Student: What chemical problem does this site on a bacterial acetyltransferase pose?

Tutor: A binder has to cover a partly nonpolar helical surface while accommodating the charged side chains in and around it. Burying nonpolar groups is favorable, but burying a charge without a partner is costly. All the structures and binding effects we discuss are computed, not measured.

Student: Here is the target sequence: MPEYRIRSLKACEFADVTAELTDVLIDCVEGGASVSFLHPLSPEKAAAFWGEVGQSVARGERTMIVAEDGQGRIVGTVQFDHQPTGKSARTGPMWPKLLVHRKARRKGIAQRLMAYLEAVATTQGKSVLVLDTATGSDAEKFYQGMGWLRVGDLPNYALMPDGSPCSTTFYYRNL

And here is the starting design, a 64-residue minibinder: GYYIFSLENYTIFIWPEPDYYEIITLRKDDIDDYQILIIDKKGKILFFEQYSSKKGLIKTYPKP

Modelled complex:
């Protein structure tokens, strides 16, 4: 039996799991993840973010994918945005916000979340996925290991949680 | 590795583990409809779940 379950999260479920999602986001930001939040990240700001994501899911604009432990608690998530501005209908998500709680790492959860995201994108007729991540981060090795191909860097494109600038490396994957 | 097969009406996602396969079938016209099958390497069903966005949980194995 699998130790963790991967599934889509429905819009109606967001209110019930906001505390768990908040814990994951805060954990990742405090661990240095470059996901558009500065630390310290308040629980109120994190909950407001998940509220906006839940509304976006309800409007059909994105799919939210979660990893649950054996007790049904959410320990990881990734998002798929259905409607990137200025791109063809065949282009998949940018900035998927792949998050795994530090206590649930080294169990293959990030790989399963990304593979499920690929399955969802394929199901919706996408041909190309695009993402970016902080240059020099461990995430680059992760995406390369999953078969994502490097496009290039944008210097000083993003901020780390401490407010310092960082370069961003773009990757793509053909479906 | 894993495998994704795109069929006319479904996508089949297969995640191999050392002792089992996890197989997820997604409907192309409603991704909230799914089937999950977990099967060992000899073909024994360990888990099955079928969910419909309209009807909710339709079938599960083992029974709760």
């Amino acid at each position: 039996m699998p130790e963790y379950r991967i599934r889509s999260l429905k819009a109606c479920e967001f209110a019930d799991v906001t505390a768990e999602l908040t814990d994951v986001l805060i954990d990742c930001v405090e661990g240095g993840a470059s996901v558009s939040f500065l630390h310290p990240l308040s629980p109120e700001k994190a909950a407001a973010f998940w509220g906006e994501v839940g509304q976006s899911v309800a409007r059909g604009e994105r799919t939210m994918i979660v990893a649950e432990d054996g007790q049904g608690r959410i320990v990881g998530t990734v998002q798929f945005d259905h409607q990137p501005t200025g791109k063809s209908a065949r282009t998949g998500p940018m900035w998927p916000k792949l998050l795994v709680h530090r206590k649930a790492r080294r169990k293959g959860i990030a790989q399963r979340l990304m593979a499920y995201l690929e399955a969802v994108a394929t199901t919706q007729g996408k041909s190309v996925l695009v993402l970016d991540t902080a240059t020099g981060s461990d995430a680059e090795k992760f995406y390369q290991g999953m078969g994502w191909l490097r496009v290039g860097d944008l210097p000083n494109y993003a901020l780390m949680p401490d407010g310092s600038p960082c370069s961003t490396t773009f990757y793509y994957r053909n479906l | 590795g894993y495998y994704i097969f795109s069929l006319e009406n479904y996508t089949i996602f297969i995640w191999p583990e050392p002792d089992y396969y996890e197989i997820i079938t997604l409907r192309k016209d409603d991704i909230d409809d799914y089937q999950i099958l977990i099967i060992d390497k000899k073909g024994k069903i360990l888990f099955f779940e079928q969910y419909s966005s309209k009807k909710g949980l339709i079938k599960t194995y083992p029974k709760p």

What does I31T, in a binder loop, do?

Tutor: It underperforms the start in silico. Threonine is smaller and more polar than isoleucine, but neither design can be placed reliably on the target, so contacts offer no explanation.

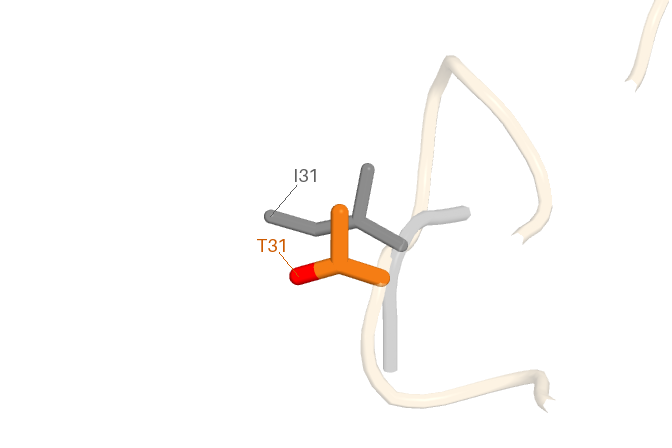
I31T, with the old binder overlaid on the new pose, shows the old side chain in gray and the new in orange, while target residues, blue in other close-ups, are too distant to draw. Throughout, dashed lines are the polar contacts of just the one model drawn; only those that persist from model to model count as bonds in the text.

Student: And I4Q, in the binder's first strand?

Tutor: That replacement is predicted to be deleterious. A branched hydrocarbon becomes a polar amide, and the binding mode remains uncertain.

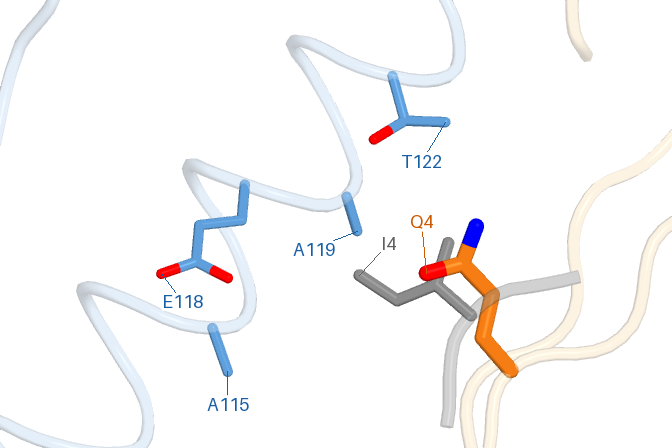
I4Q is shown with target Ala115, Glu118, Ala119 and Thr122.

Student: What about W15E, in the second strand?

Tutor: This variant is expected to be a weaker binder. Trading a large aromatic surface for a charge may cost nonpolar burial, though there is no dependable pose to confirm it.

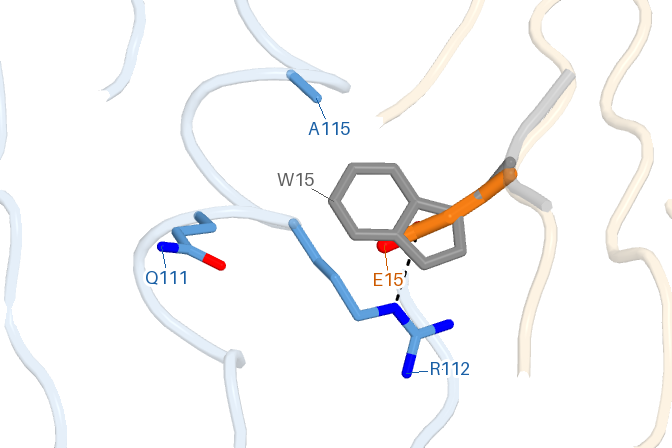
W15E is shown with target Gln111, Arg112 and Ala115.

Student: How does E22F fare in the third strand?

Tutor: It underperforms in silico. An aromatic ring replaces a carboxylate, and the docking is still too uncertain to assign partners to either.

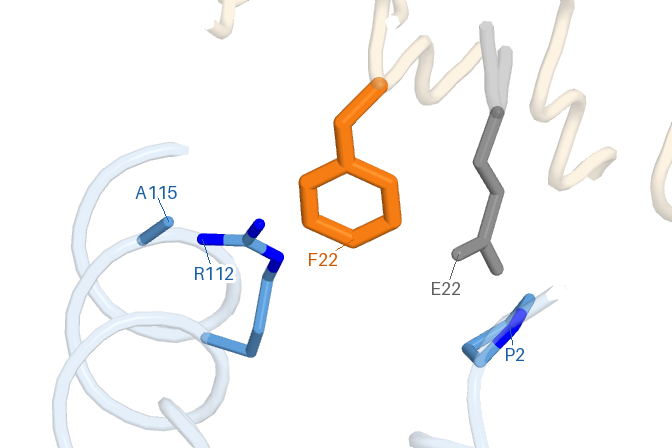
E22F is shown with target Pro2, Arg112 and Ala115.

Student: And Y2E, in the binder's N-terminal loop?

Tutor: It is predicted to destabilize the complex. Losing the ring or adding the charge could be responsible, but no trustworthy contacts distinguish the two.

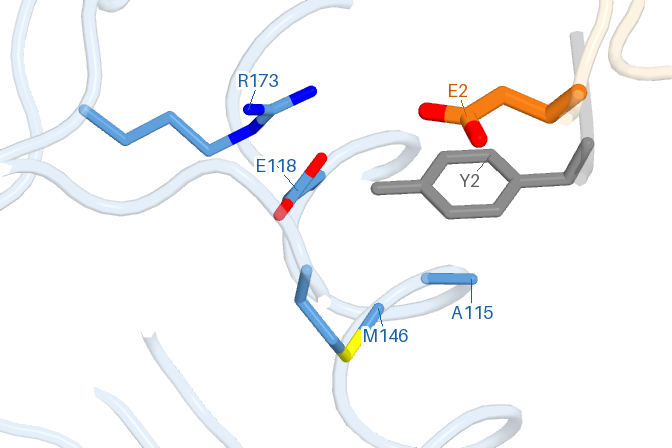
Y2E is shown with target Ala115, Glu118, Met146 and Arg173.

Student: What happens with Y20F, in the third strand?

Tutor: It is predicted to be neutral. Phe20, which lacks tyrosine's hydroxyl, rests against target Met1 and Pro2 in a now credible pose. With no clear overall gain, the start remains the working design.

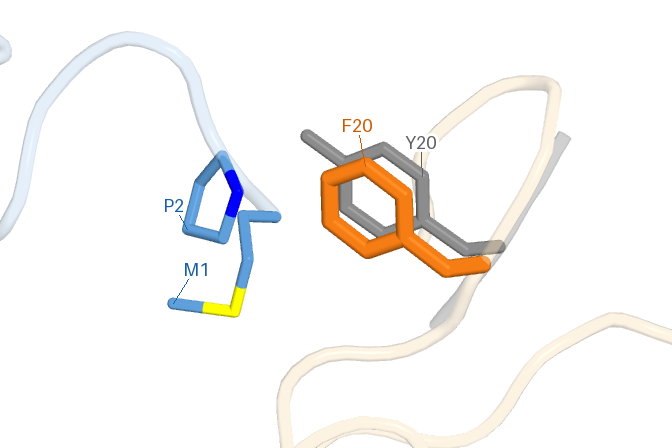
Y20F is shown with target Met1 and Pro2.

Student: What about E22D?

Tutor: It is expected to give a weaker binder. Aspartate keeps the charge on a shorter side chain, so reach may matter, although this variant has no reliable placement.

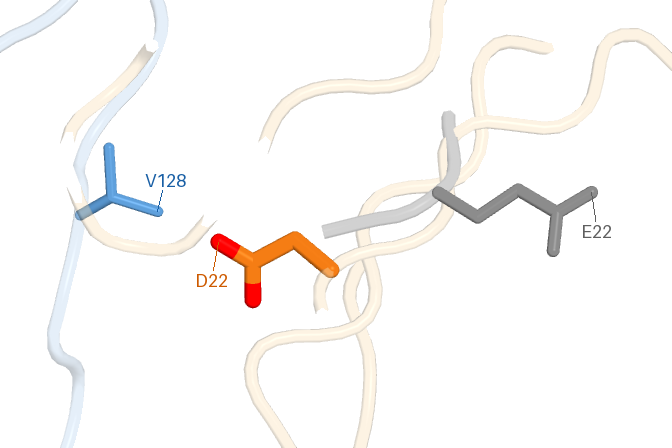
E22D is shown with target Val128, the old binder overlaid on the new pose.

Student: And F47Y, in the fifth strand?

Tutor: The modelled interface improves, and this becomes the working design. The previously uncertain binder now has a defined pose, with Tyr47 against target Met1 and Pro2. A more polar ring may suit the target's chain end, but these contacts reveal no specific role for the hydroxyl.

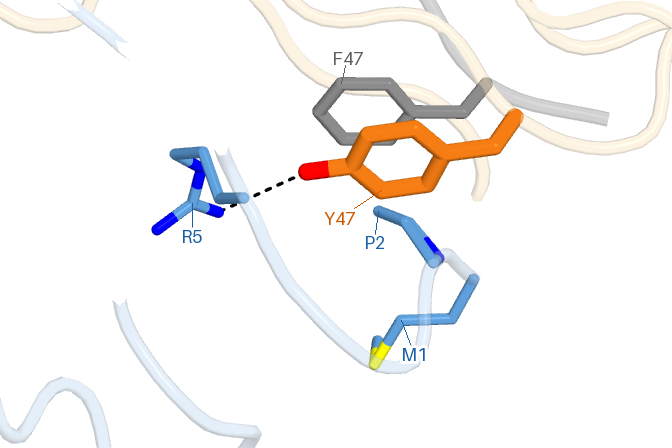
F47Y is shown with target Met1, Pro2 and Arg5.

Student: On that background, what does I38V do in the fourth strand?

Tutor: The prediction is essentially unchanged, and Ile38 stays. Both side chains touch target Pro2, suggesting that isoleucine's extra carbon is dispensable. Binder Tyr20 also meets target Met1, without net benefit.

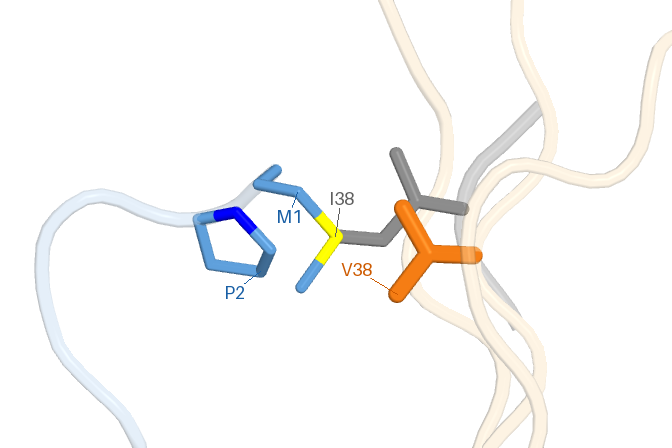
I38V is shown with target Met1 and Pro2.

Student: How about I4M?

Tutor: It is predicted to be strongly deleterious. Ile4 lies against Glu118, Ala119 and Thr122 on the target helix, whereas with methionine the pose becomes unreliable. Since glutamine also underperforms, the position probably favors a compact, beta-branched side chain over a long, flexible one.

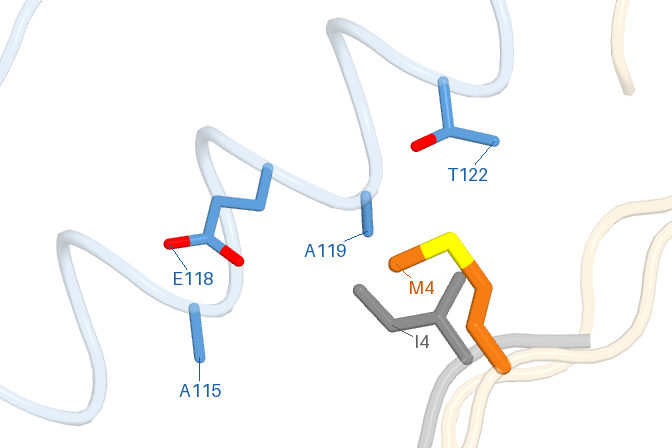
I4M is shown with target Ala115, Glu118, Ala119 and Thr122.

Student: And F13L, in the second strand?

Tutor: It outperforms the working design by a wide margin in silico and is carried forward. Phe13 contacts target Ala115, Tyr116 and Ala119, while Leu13 keeps Ala115 and Tyr116. Binder Glu17 gains a salt bridge to target Arg112, and binder Leu26 reaches Tyr116, although binder Ile24 and Tyr51 leave target Tyr116 and Lys10, respectively. The smaller leucine may let the sheet settle better against the helix.

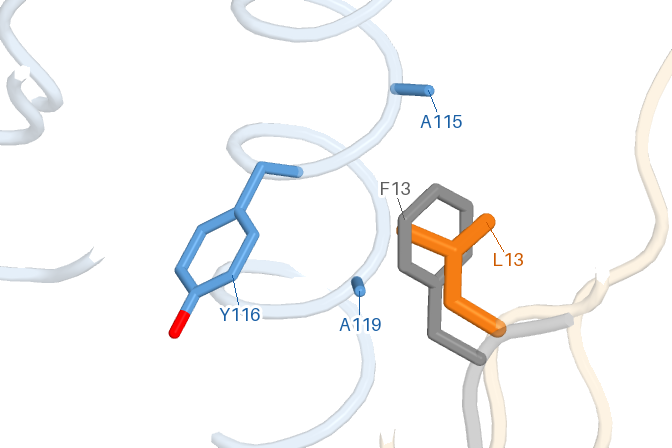
F13L is shown with target Ala115, Tyr116 and Ala119.

Student: What does Y2I do?

Tutor: The modelled interface deteriorates sharply. Tyr2 touches target Ala115, Glu118 and Met146 and hydrogen-bonds to Glu118. Isoleucine retains only Ala115, and shifted contacts elsewhere do not compensate. Like glutamate, it lacks both the ring and the hydroxyl donor, which may explain why both underperform.

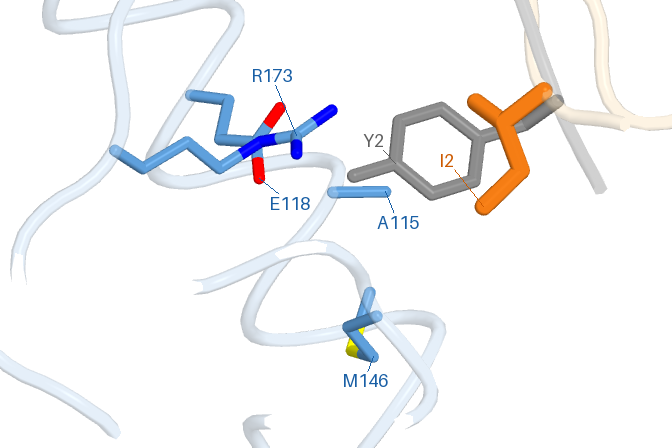
Y2I is shown with target Ala115, Glu118, Met146 and Arg173.

Student: And Y47M?

Tutor: It comes out about level in silico, so Tyr47 stays. Methionine keeps target Met1 but loses Pro2, which binder Glu22 picks up amid other rearrangements. An aromatic ring apparently is not essential here in this background.

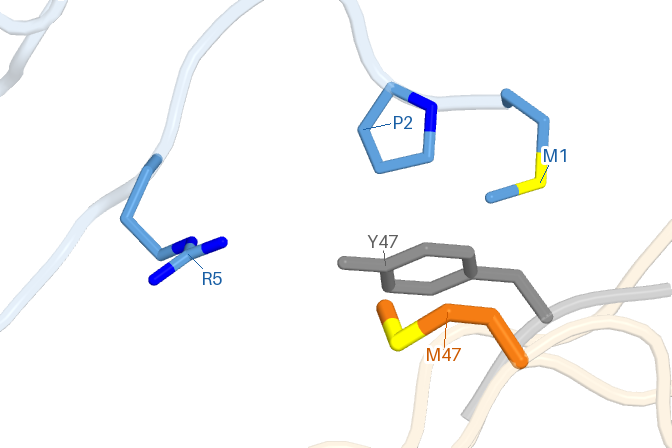
Y47M is shown with target Met1, Pro2 and Arg5.

Student: How does E22M fare?

Tutor: It is predicted to destabilize the complex greatly. Glu22 forms a salt bridge with target Arg112, whereas methionine merely lies against it. Together with the phenylalanine and aspartate variants, this suggests a need for both negative charge and sufficient reach.

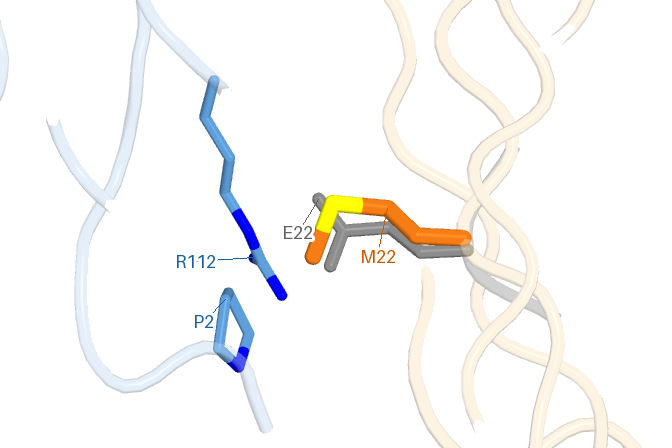
E22M is shown with target Pro2 and Arg112.

Student: What about Y34R, in the fourth strand?

Tutor: That replacement is predicted to be beneficial and joins the working design. Tyr34 leans on target Arg7, while Arg34 instead hydrogen-bonds to the backbone of target Ile6. Binder Tyr47 and Tyr51 gain hydrogen bonds to target Arg5 and Arg7, respectively, and binder Leu26 meets target Val120. A long donor may help anchor this target strand despite the positive charges nearby.

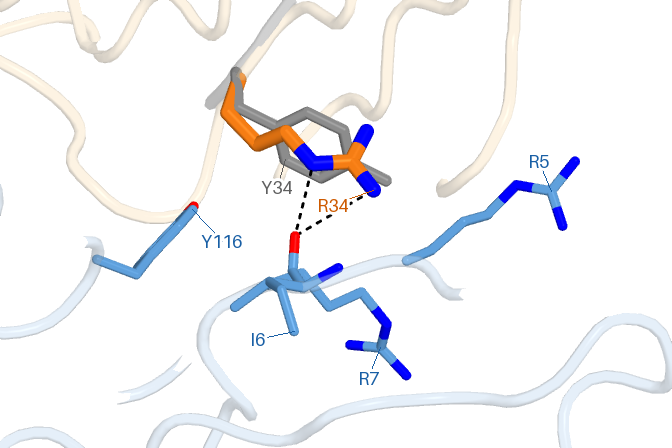
Y34R is shown with target Arg5, Ile6, Arg7 and Tyr116.

Student: And I4P?

Tutor: This variant is expected to be a much weaker binder. Proline touches target Glu118 and Ala119 just as isoleucine does, so local contacts do not explain it. Lacking a backbone NH, proline may distort the strand. Consistent with that, binder Leu13 shifts from target Tyr116 to Ala119, and binder Ile38 loses target Pro2.

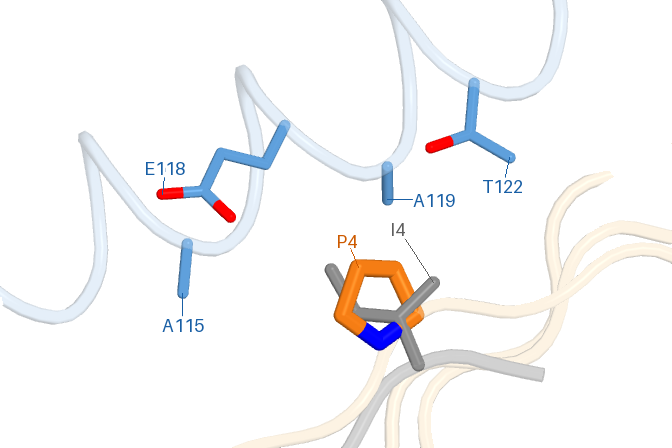
I4P is shown with target Ala115, Glu118, Ala119 and Thr122.

Student: Which design is best overall?

Tutor: The one combining F47Y, F13L and Y34R. It far outperforms the start in silico and has a confidently modelled interface. Its sequence is: GYYIFSLENYTILIWPEPDYYEIITLRKDDIDDRQILIIDKKGKILYFEQYSSKKGLIKTYPKP

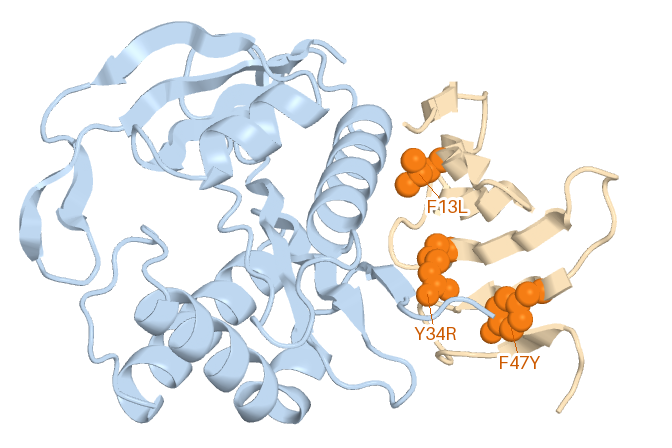
The final complex shows the target in pale blue and the binder in pale orange, with side chains that differ from the start as orange spheres.

Student: So what does this target want from a binder?

Tutor: The predictions favor a nonpolar sheet face over target Ala115, Tyr116, Ala119 and Val120. The binder supplies it through beta-branched Ile4, leucine rather than phenylalanine at 13, and Trp15, alongside the untested Ile24 and Leu26. Ile31 extends that cover from a loop.

Around this patch, they favor well-matched polar partners: binder Tyr2 for target Glu118, binder Glu17 and Glu22 for target Arg112, and binder Arg34 for the backbone of target Ile6. Near the target's N-terminus, tyrosine is preferred to phenylalanine at binder position 47, with methionine tolerated there and valine at 38.

They disfavor polar replacements at binder positions 4, 15 and 31, methionine or proline at 4, losing the tyrosine at 2, and shortening or neutralizing Glu22.